Side-chain replacements in a minibinder against the ribonuclease P protein component

Target, the ribonuclease P protein component: MLPANNRLKNKKVFNDIFRYGKTFSNDVFMMKMTTARSGDATQFGFGVGLKFSKKATRRNKVKRWMREAVRKKIEKITPGHRVIFLANPKYPEEKLNLEIIQKNIDSLFKKAKIIQEE

Starting binder, 94 residues: SYLERLKRSIDRDLIIVFNKMFFDTEDDEDMSDDELDRKLDRLFRRFLRKLIELERFEGPSEEFRQSKSSLKDLYQMYDPKRPDKRIARFIARQ

In silico complex, binder last:
């Protein structure tokens, strides 16, 4: 579960990030990101829709795995961004697991250059 | 003005498609796959028609290019079994 200060809260913010955000993608996810001039913690939102799976329990499980993948890296993420991850409907839902999700989210963090490395 | 209304209408169509693809609503859970696809097809065609009109009105402005990029992202993720030829051609045009 993400800390409250790392959660995007309203639909208008999701829409703005999709419309104006910079795009990074791989086979599993599309990531959209905007950057504000604040020191506020980076905030995250997640979209997994009916085109991905008709099973509500599956969609919720994937969202939970995505949140866990972000939570594991949250201390290394630079502040000041607003990010959404959208599950690619073309990726087979039955193949997803936490390992695949973690790998693909980490890759997008690196592409966006918002993750601190030692 | 008419141009401002057109731009707001394009913005609204983009948001409707985005939400249909990635977020649940109570009404959407009762749709069959075919119903959802037909609705998305109609919405994408409507979105395209408005973008064509915007380009005619003010040319390839930054707002036009941004909206076209959003159409491309959404349509590629939608990836229908029978792509609309006009949409596919529009997206491919540089």
């Amino acid at each position: 579960m993400l800390p409250a200060n790392n959660r995007l809260k309203n639909k208008k913010v999701f829409n703005d990030i999709f419309r104006y955000g910079k795009t990074f993608s791989n086979d599993v996810f599309m990531m959209k990101m905007t950057t504000a001039r604040s020191g506020d913690a980076t905030q995250f939102g997640f979209g997994v829709g009916l085109k991905f799976s008709k099973k509500a329990t599956r969609r919720n499980k994937v969202k939970r795995w995505m949140r866990e993948a972000v939570r594991k890296k949250i201390e290394k993420i630079t502040p000041g961004h607003r990010v959404i991850f959208l599950a690619n409907p073309k990726y087979p839902e039955e193949k997803l697991n936490l390992e695949i999700i973690q790998k693909n989210i980490d890759s997008l963090f690196k592409k966006a250059k918002i993750i601190q490395e030692e | 003005s008419y141009l401002e209304r057109l731009k707001r209408s394009i913005d609204r169509d983009l948001i409707i498609v985005f939400n249909k693809m990635f977020f649940d609503t109570e009404d959407d859970e009762d749709m069959s796959d075919d119903e959802l696809d037909r609705k998305l097809d109609r919405l994408f065609r409507r979105f395209l028609r408005k973008l064509i009109e915007l380009e005619r009105f003010e040319g390839p402005s930054e707002e036009f290019r941004q909206s076209k990029s959003s159409l491309k992202d959404l349509y590629q993720m939608y990836d229908p079994k029978r792509p609309d030829k006009r949409i596919a051609r529009f997206i491919a045009r540089q």

The site lay across the target's strands and a neighboring helix, where Phe14, Phe18, Met30, Gly47, Ile84 and Leu86 formed a largely nonpolar surface. Around it stood basic target residues, including Arg19, Lys32, Arg59 and Lys90, and a loop bearing Leu50, Lys51 and Lys54. All structures and binding outcomes here were computed, and none was measured. Each design was compared with the baseline, meaning the best design up to that point.

1. D24P with Q66R gave a far better predicted binder than the starting sequence. In the loop after the binder's first helix, Asp24 had formed a salt bridge with target Arg59, whereas Pro24 rested against target Leu50. In the fourth helix, Arg66 lay against target Tyr20, as glutamine had. A backbone hydrogen bond appeared between binder Met21 and target Leu50, while that between binder Phe22 and target Val48 disappeared. Proline may have restrained the loop usefully, but neither replacement was tested alone. Both entered the baseline.

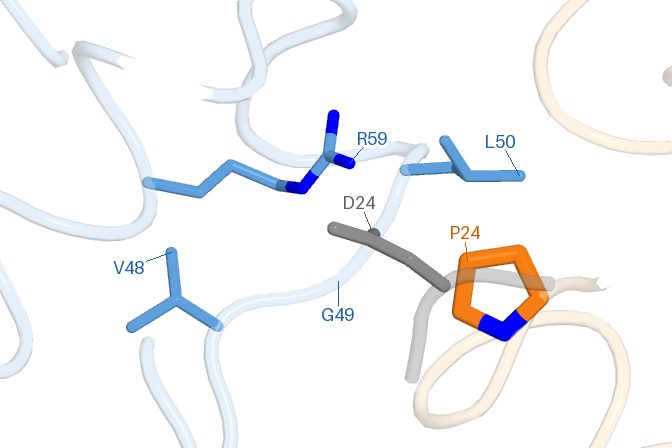
D24P beside target Val48, Gly49, Leu50 and Arg59, with the old side chain gray, the new one orange and target residues blue. The close-ups each come from a single predicted structure, whose polar contacts are dashed; a bond that most other predictions lack is treated as absent in the text.

2. P24E with Y78H made a poorer predicted binder and was set aside. Glu24 still touched target Leu50 and restored the salt bridge to Arg59. In another binder loop, His78 hydrogen-bonded to target Lys51, which tyrosine had simply leaned against. The added polar contacts evidently did not make up for losing proline, tyrosine or both.

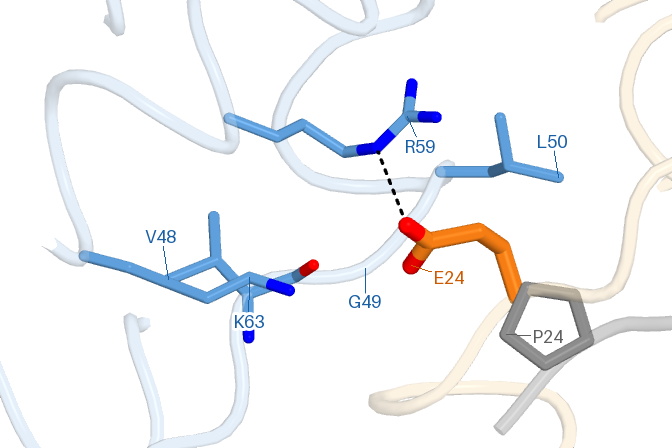
P24E with target Val48, Gly49, Leu50, Arg59 and Lys63.

3. F22A produced a far poorer predicted binder. From the binder's first helix, Phe22 had covered target Gly47, Val48, Gly49 and Leu86, a surface that alanine only grazed. Glycines leave backbone accessible to a flat ring, and a methyl group was probably too small to cover it. Phe22 stayed.

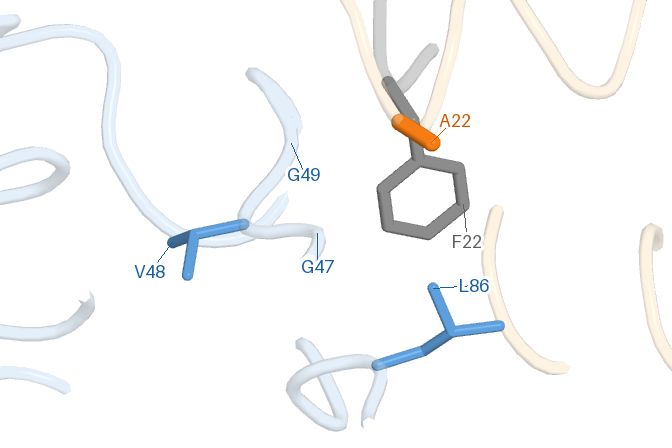
F22A with target Gly47, Val48, Gly49 and Leu86.

4. F18Q and F22L together yielded a poorer predicted binder, and neither was kept. Binder Phe18, in the first helix, had contacted target Phe18 and Leu86; glutamine retained the former, lost the latter and hydrogen-bonded to target Asn15. Leu22 reached target Phe14, Gly47 and Leu86 but no longer Val48 or Gly49. Thinner nonpolar coverage was a plausible cause, though it could not be assigned to either position.

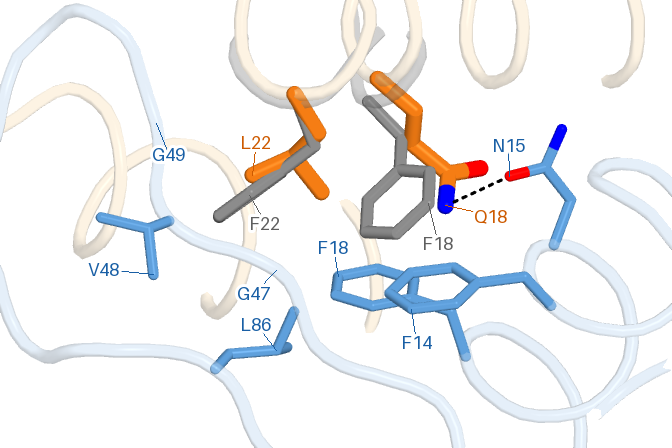
F22L and F18Q with target Phe14, Asn15, Phe18, Gly47 and Leu86.

5. F18V with D33R left predicted binding about the same, so the baseline stood. Val18 kept contact with target Phe18 but fell short of Leu86. In the binder's third helix, Arg33 lay alongside target Lys54, replacing aspartate's salt bridge. Unless opposing effects cancelled, neither the ring at 18 nor that charge pair was essential.

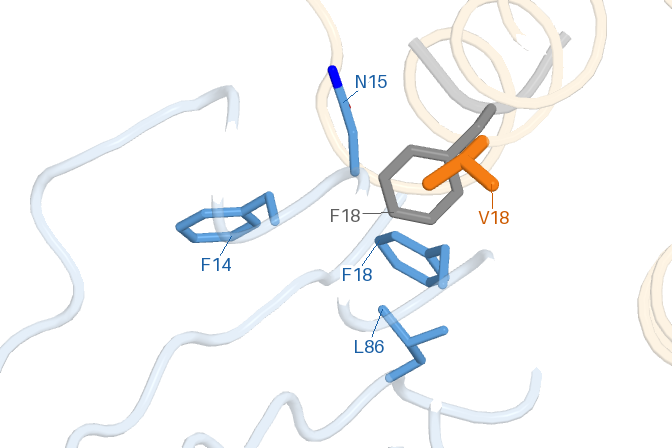
F18V with target Phe14, Asn15, Phe18 and Leu86.

6. D79P resulted in a poorer predicted binder and was dropped. Asp79, in the loop after the binder's fourth helix, had sat against target Lys90 and formed a salt bridge with it. Proline only brushed target Lys51, Pro89 and Lys90, and binder Met77 lost contact with target Pro89. The loop apparently held this basic edge less well without aspartate.

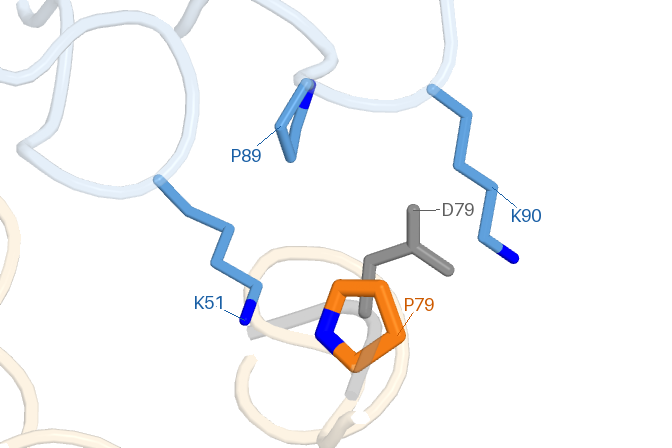
D79P with target Lys51, Pro89 and Lys90.

7. With P24W and Y78W, the design was a far poorer predicted binder, and the baseline remained. Trp24 spread beyond target Leu50 to Val48, Gly49 and Arg59, while Trp78 met target Lys51 as tyrosine had. Binder Met21 lost its backbone hydrogen bond to target Leu50, but design 5 had lost it without penalty. The contacts did not explain the decline; bulky rings may have suited one or both loops badly.

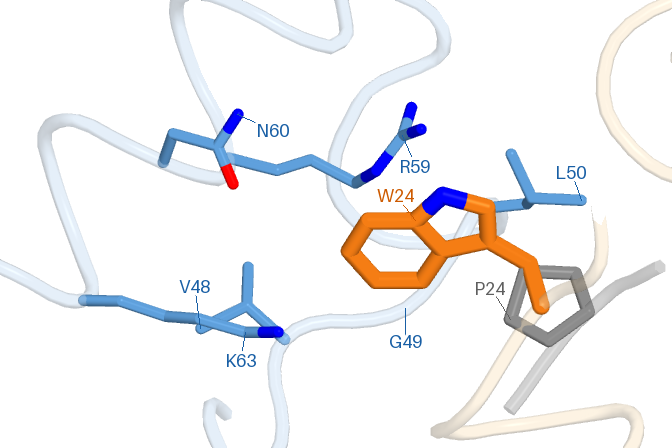
P24W with target Val48, Gly49, Leu50, Arg59, Asn60 and Lys63.

8. D33L made a better predicted binder and joined the baseline. Leucine exchanged the salt bridge with target Lys54 for nonpolar contact with the same residue, plausibly using lysine's long hydrocarbon stem. Elsewhere, binder Phe18 reached target Ile84 and binder Phe23 reached target Phe46. The backbone hydrogen bond from binder Phe22 to target Val48 returned in place of binder Met21's bond, so some benefit may have been indirect.

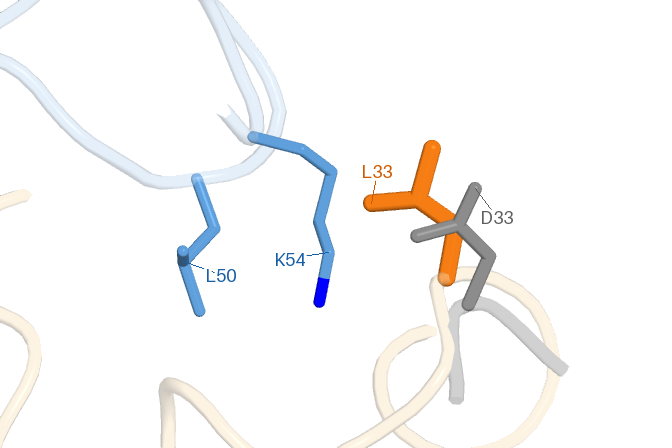
D33L with target Leu50 and Lys54.

9. F57R made no appreciable difference to predicted binding and was not retained. Neither side chain at this third-helix position touched the target consistently, which probably explained why so large a chemical change was tolerated.

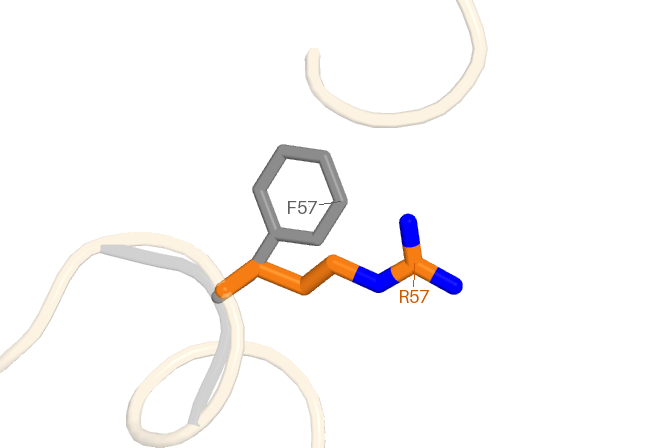
F57R, with no target residue near enough to draw.

10. D11S with L14F gave a comparable predicted binder, leaving the baseline unchanged. In the first helix, Ser11 hydrogen-bonded to target Arg19 where aspartate had made a salt bridge. Binder Phe14 kept leucine's contacts with target Phe18 and Arg19 and added Asn15. Either both positions were tolerant or their effects offset each other.

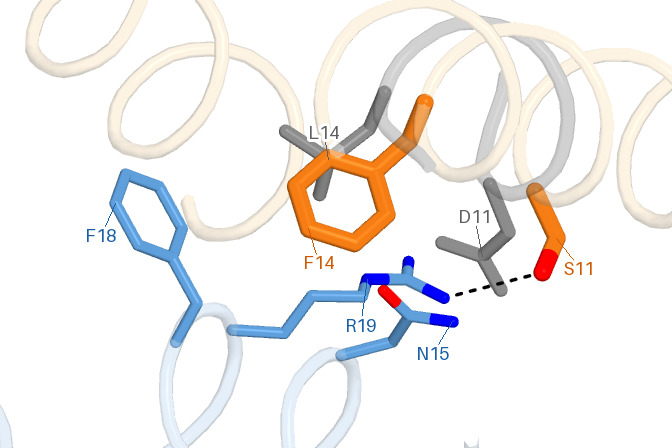
L14F and D11S with target Asn15, Phe18 and Arg19.

11. D79G led to a poorer predicted binder, so aspartate stayed. In this baseline Asp79 rested against target Lys90 without a salt bridge, while glycine hardly reached Lys90 or Lys51. Binder Phe22 also lost its backbone bond to target Val48. Since both rigid proline and flexible glycine fared worse, the aspartate side chain itself seemed to matter.

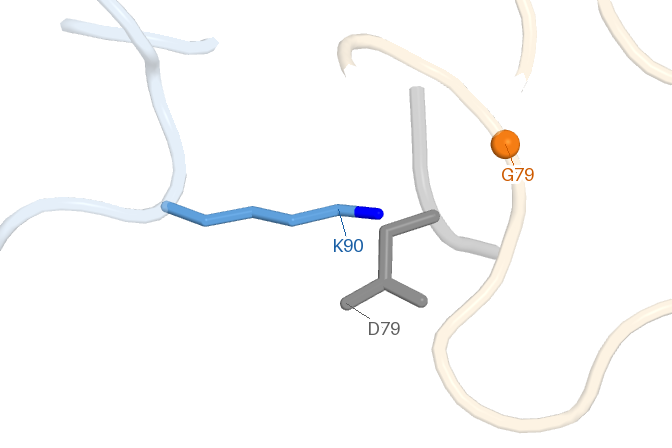
D79G with target Lys90.

12. After F23L, predicted binding was essentially unchanged, and the replacement was not kept. The binder's loop residue Phe23 had touched target Phe14, Phe46, Gly47 and Leu86; leucine touched target Lys11 and Phe14. A nonpolar side chain against target Phe14 appeared to suffice.

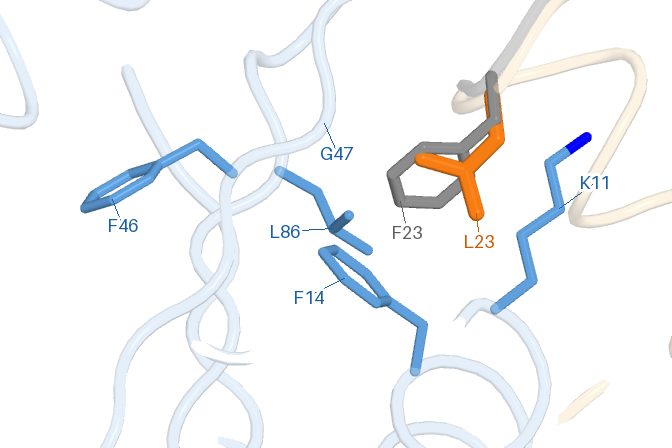
F23L with target Lys11, Phe14, Phe46, Gly47 and Leu86.

13. F22Y with R66L gave a far poorer predicted binder and was discarded. Tyr22 preserved the contacts with target Gly47 and Leu86 and the backbone bond to Val48, but lost Pro89. Leu66 gave up arginine's contact with target Tyr20 and found no lasting partner. The cost could have come from placing a hydroxyl in a snug site, from leaving Tyr20, or from both.

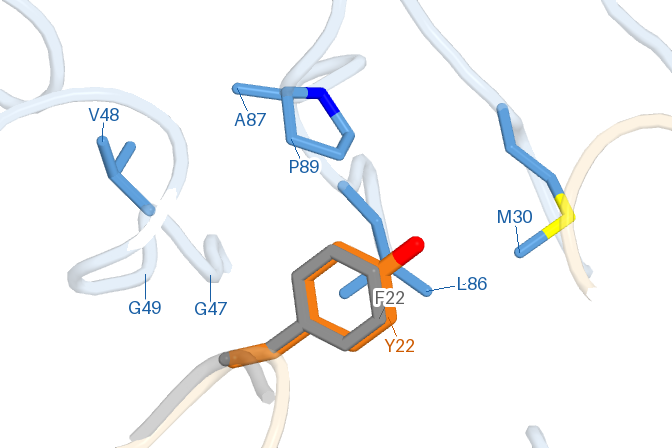
F22Y with target Met30, Gly47, Val48, Leu86 and Pro89.

14. F47I produced a better predicted binder, which became the baseline. Neither phenylalanine nor isoleucine at this third-helix position held contact with the target, so direct contacts did not explain the gain. Binder Asn19 acquired a hydrogen bond to target Lys11, and binder Leu33 reached target Leu50 and Lys51. A change within the binder may have adjusted how its helices met the site.

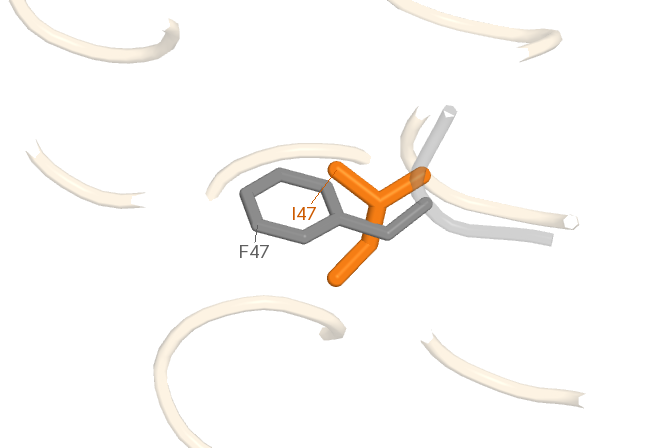
F47I, with no target residue near enough to draw.

15. F22H yielded a predicted binder on a par with the baseline, which kept phenylalanine. Histidine maintained the backbone bond to target Val48 and the contact with Leu86, though not that with Gly47. Set beside the alanine result, this suggested that a flat ring could serve here even when smaller and more polar.

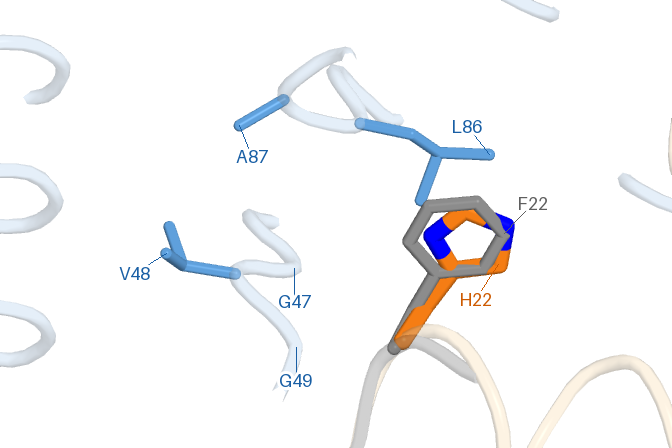
F22H with target Gly47, Val48, Gly49, Leu86 and Ala87.

16. E29D with M31I left predicted binding level, and neither was adopted. In the binder's second helix, Asp29 kept glutamate's salt bridge to target Arg59 and its backbone hydrogen bond to Lys54. In the adjoining loop, Ile31 kept methionine's backbone bond to target Lys54. Such main-chain bonds can often survive a change of side chain.

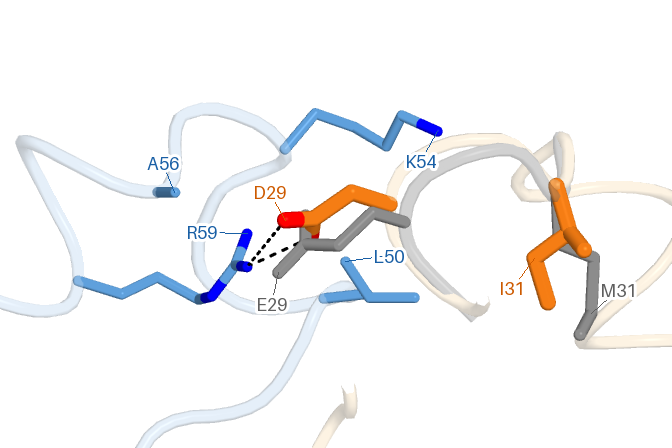
E29D and M31I with target Leu50, Lys54, Ala56 and Arg59.

17. E29S gave a similar predicted binder and was not carried forward. Serine lost the salt bridge to target Arg59 but retained the backbone hydrogen bond to Lys54. The charge pair apparently contributed little, perhaps because water competed for both partners.

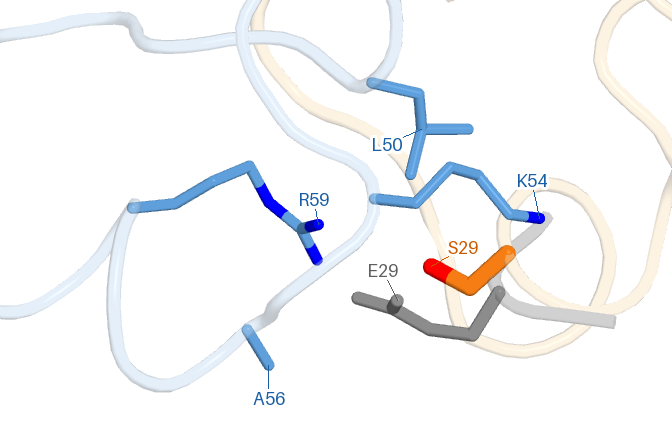
E29S with target Leu50, Lys54, Ala56 and Arg59.

The best overall was design 14, carrying D24P, D33L, F47I and Q66R. It was a far better predicted binder than the start, with a confidently modelled interface.

Its sequence: SYLERLKRSIDRDLIIVFNKMFFPTEDDEDMSLDELDRKLDRLFRRILRKLIELERFEGPSEEFRRSKSSLKDLYQMYDPKRPDKRIARFIARQ

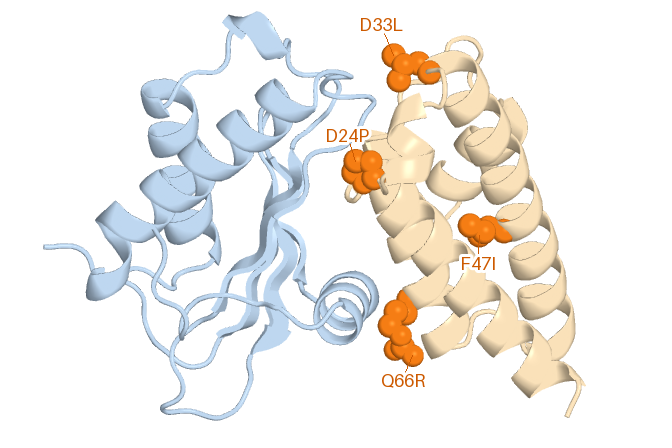
The whole final complex, with the target pale blue, the binder pale orange and side chains differing from the start as orange spheres.

For this target, the predictions favored a flat ring, phenylalanine or histidine, at binder position 22 over target Leu86, and aspartate at 79 beside target Lys90. They preferred leucine to aspartate at 33, against the target's Leu50 to Lys54 loop, and isoleucine to phenylalanine at 47, outside the contact surface. Binder Pro24 against target Leu50 and binder Arg66 against target Tyr20 were favored as a pair. Binder positions 18 and 23 covered more of the nonpolar surface and appeared to accept smaller nonpolar side chains.

The predictions argued against alanine at 22 and against proline or glycine at 79. They also disfavored P24E with Y78H, P24W with Y78W, F18Q with F22L, and F22Y with R66L, without separating the partners. Although the site was ringed with positive charge, salt bridges to target Lys54 and Arg59 seemed dispensable, and well-fitted nonpolar contact along that edge was the better guide to predicted binding.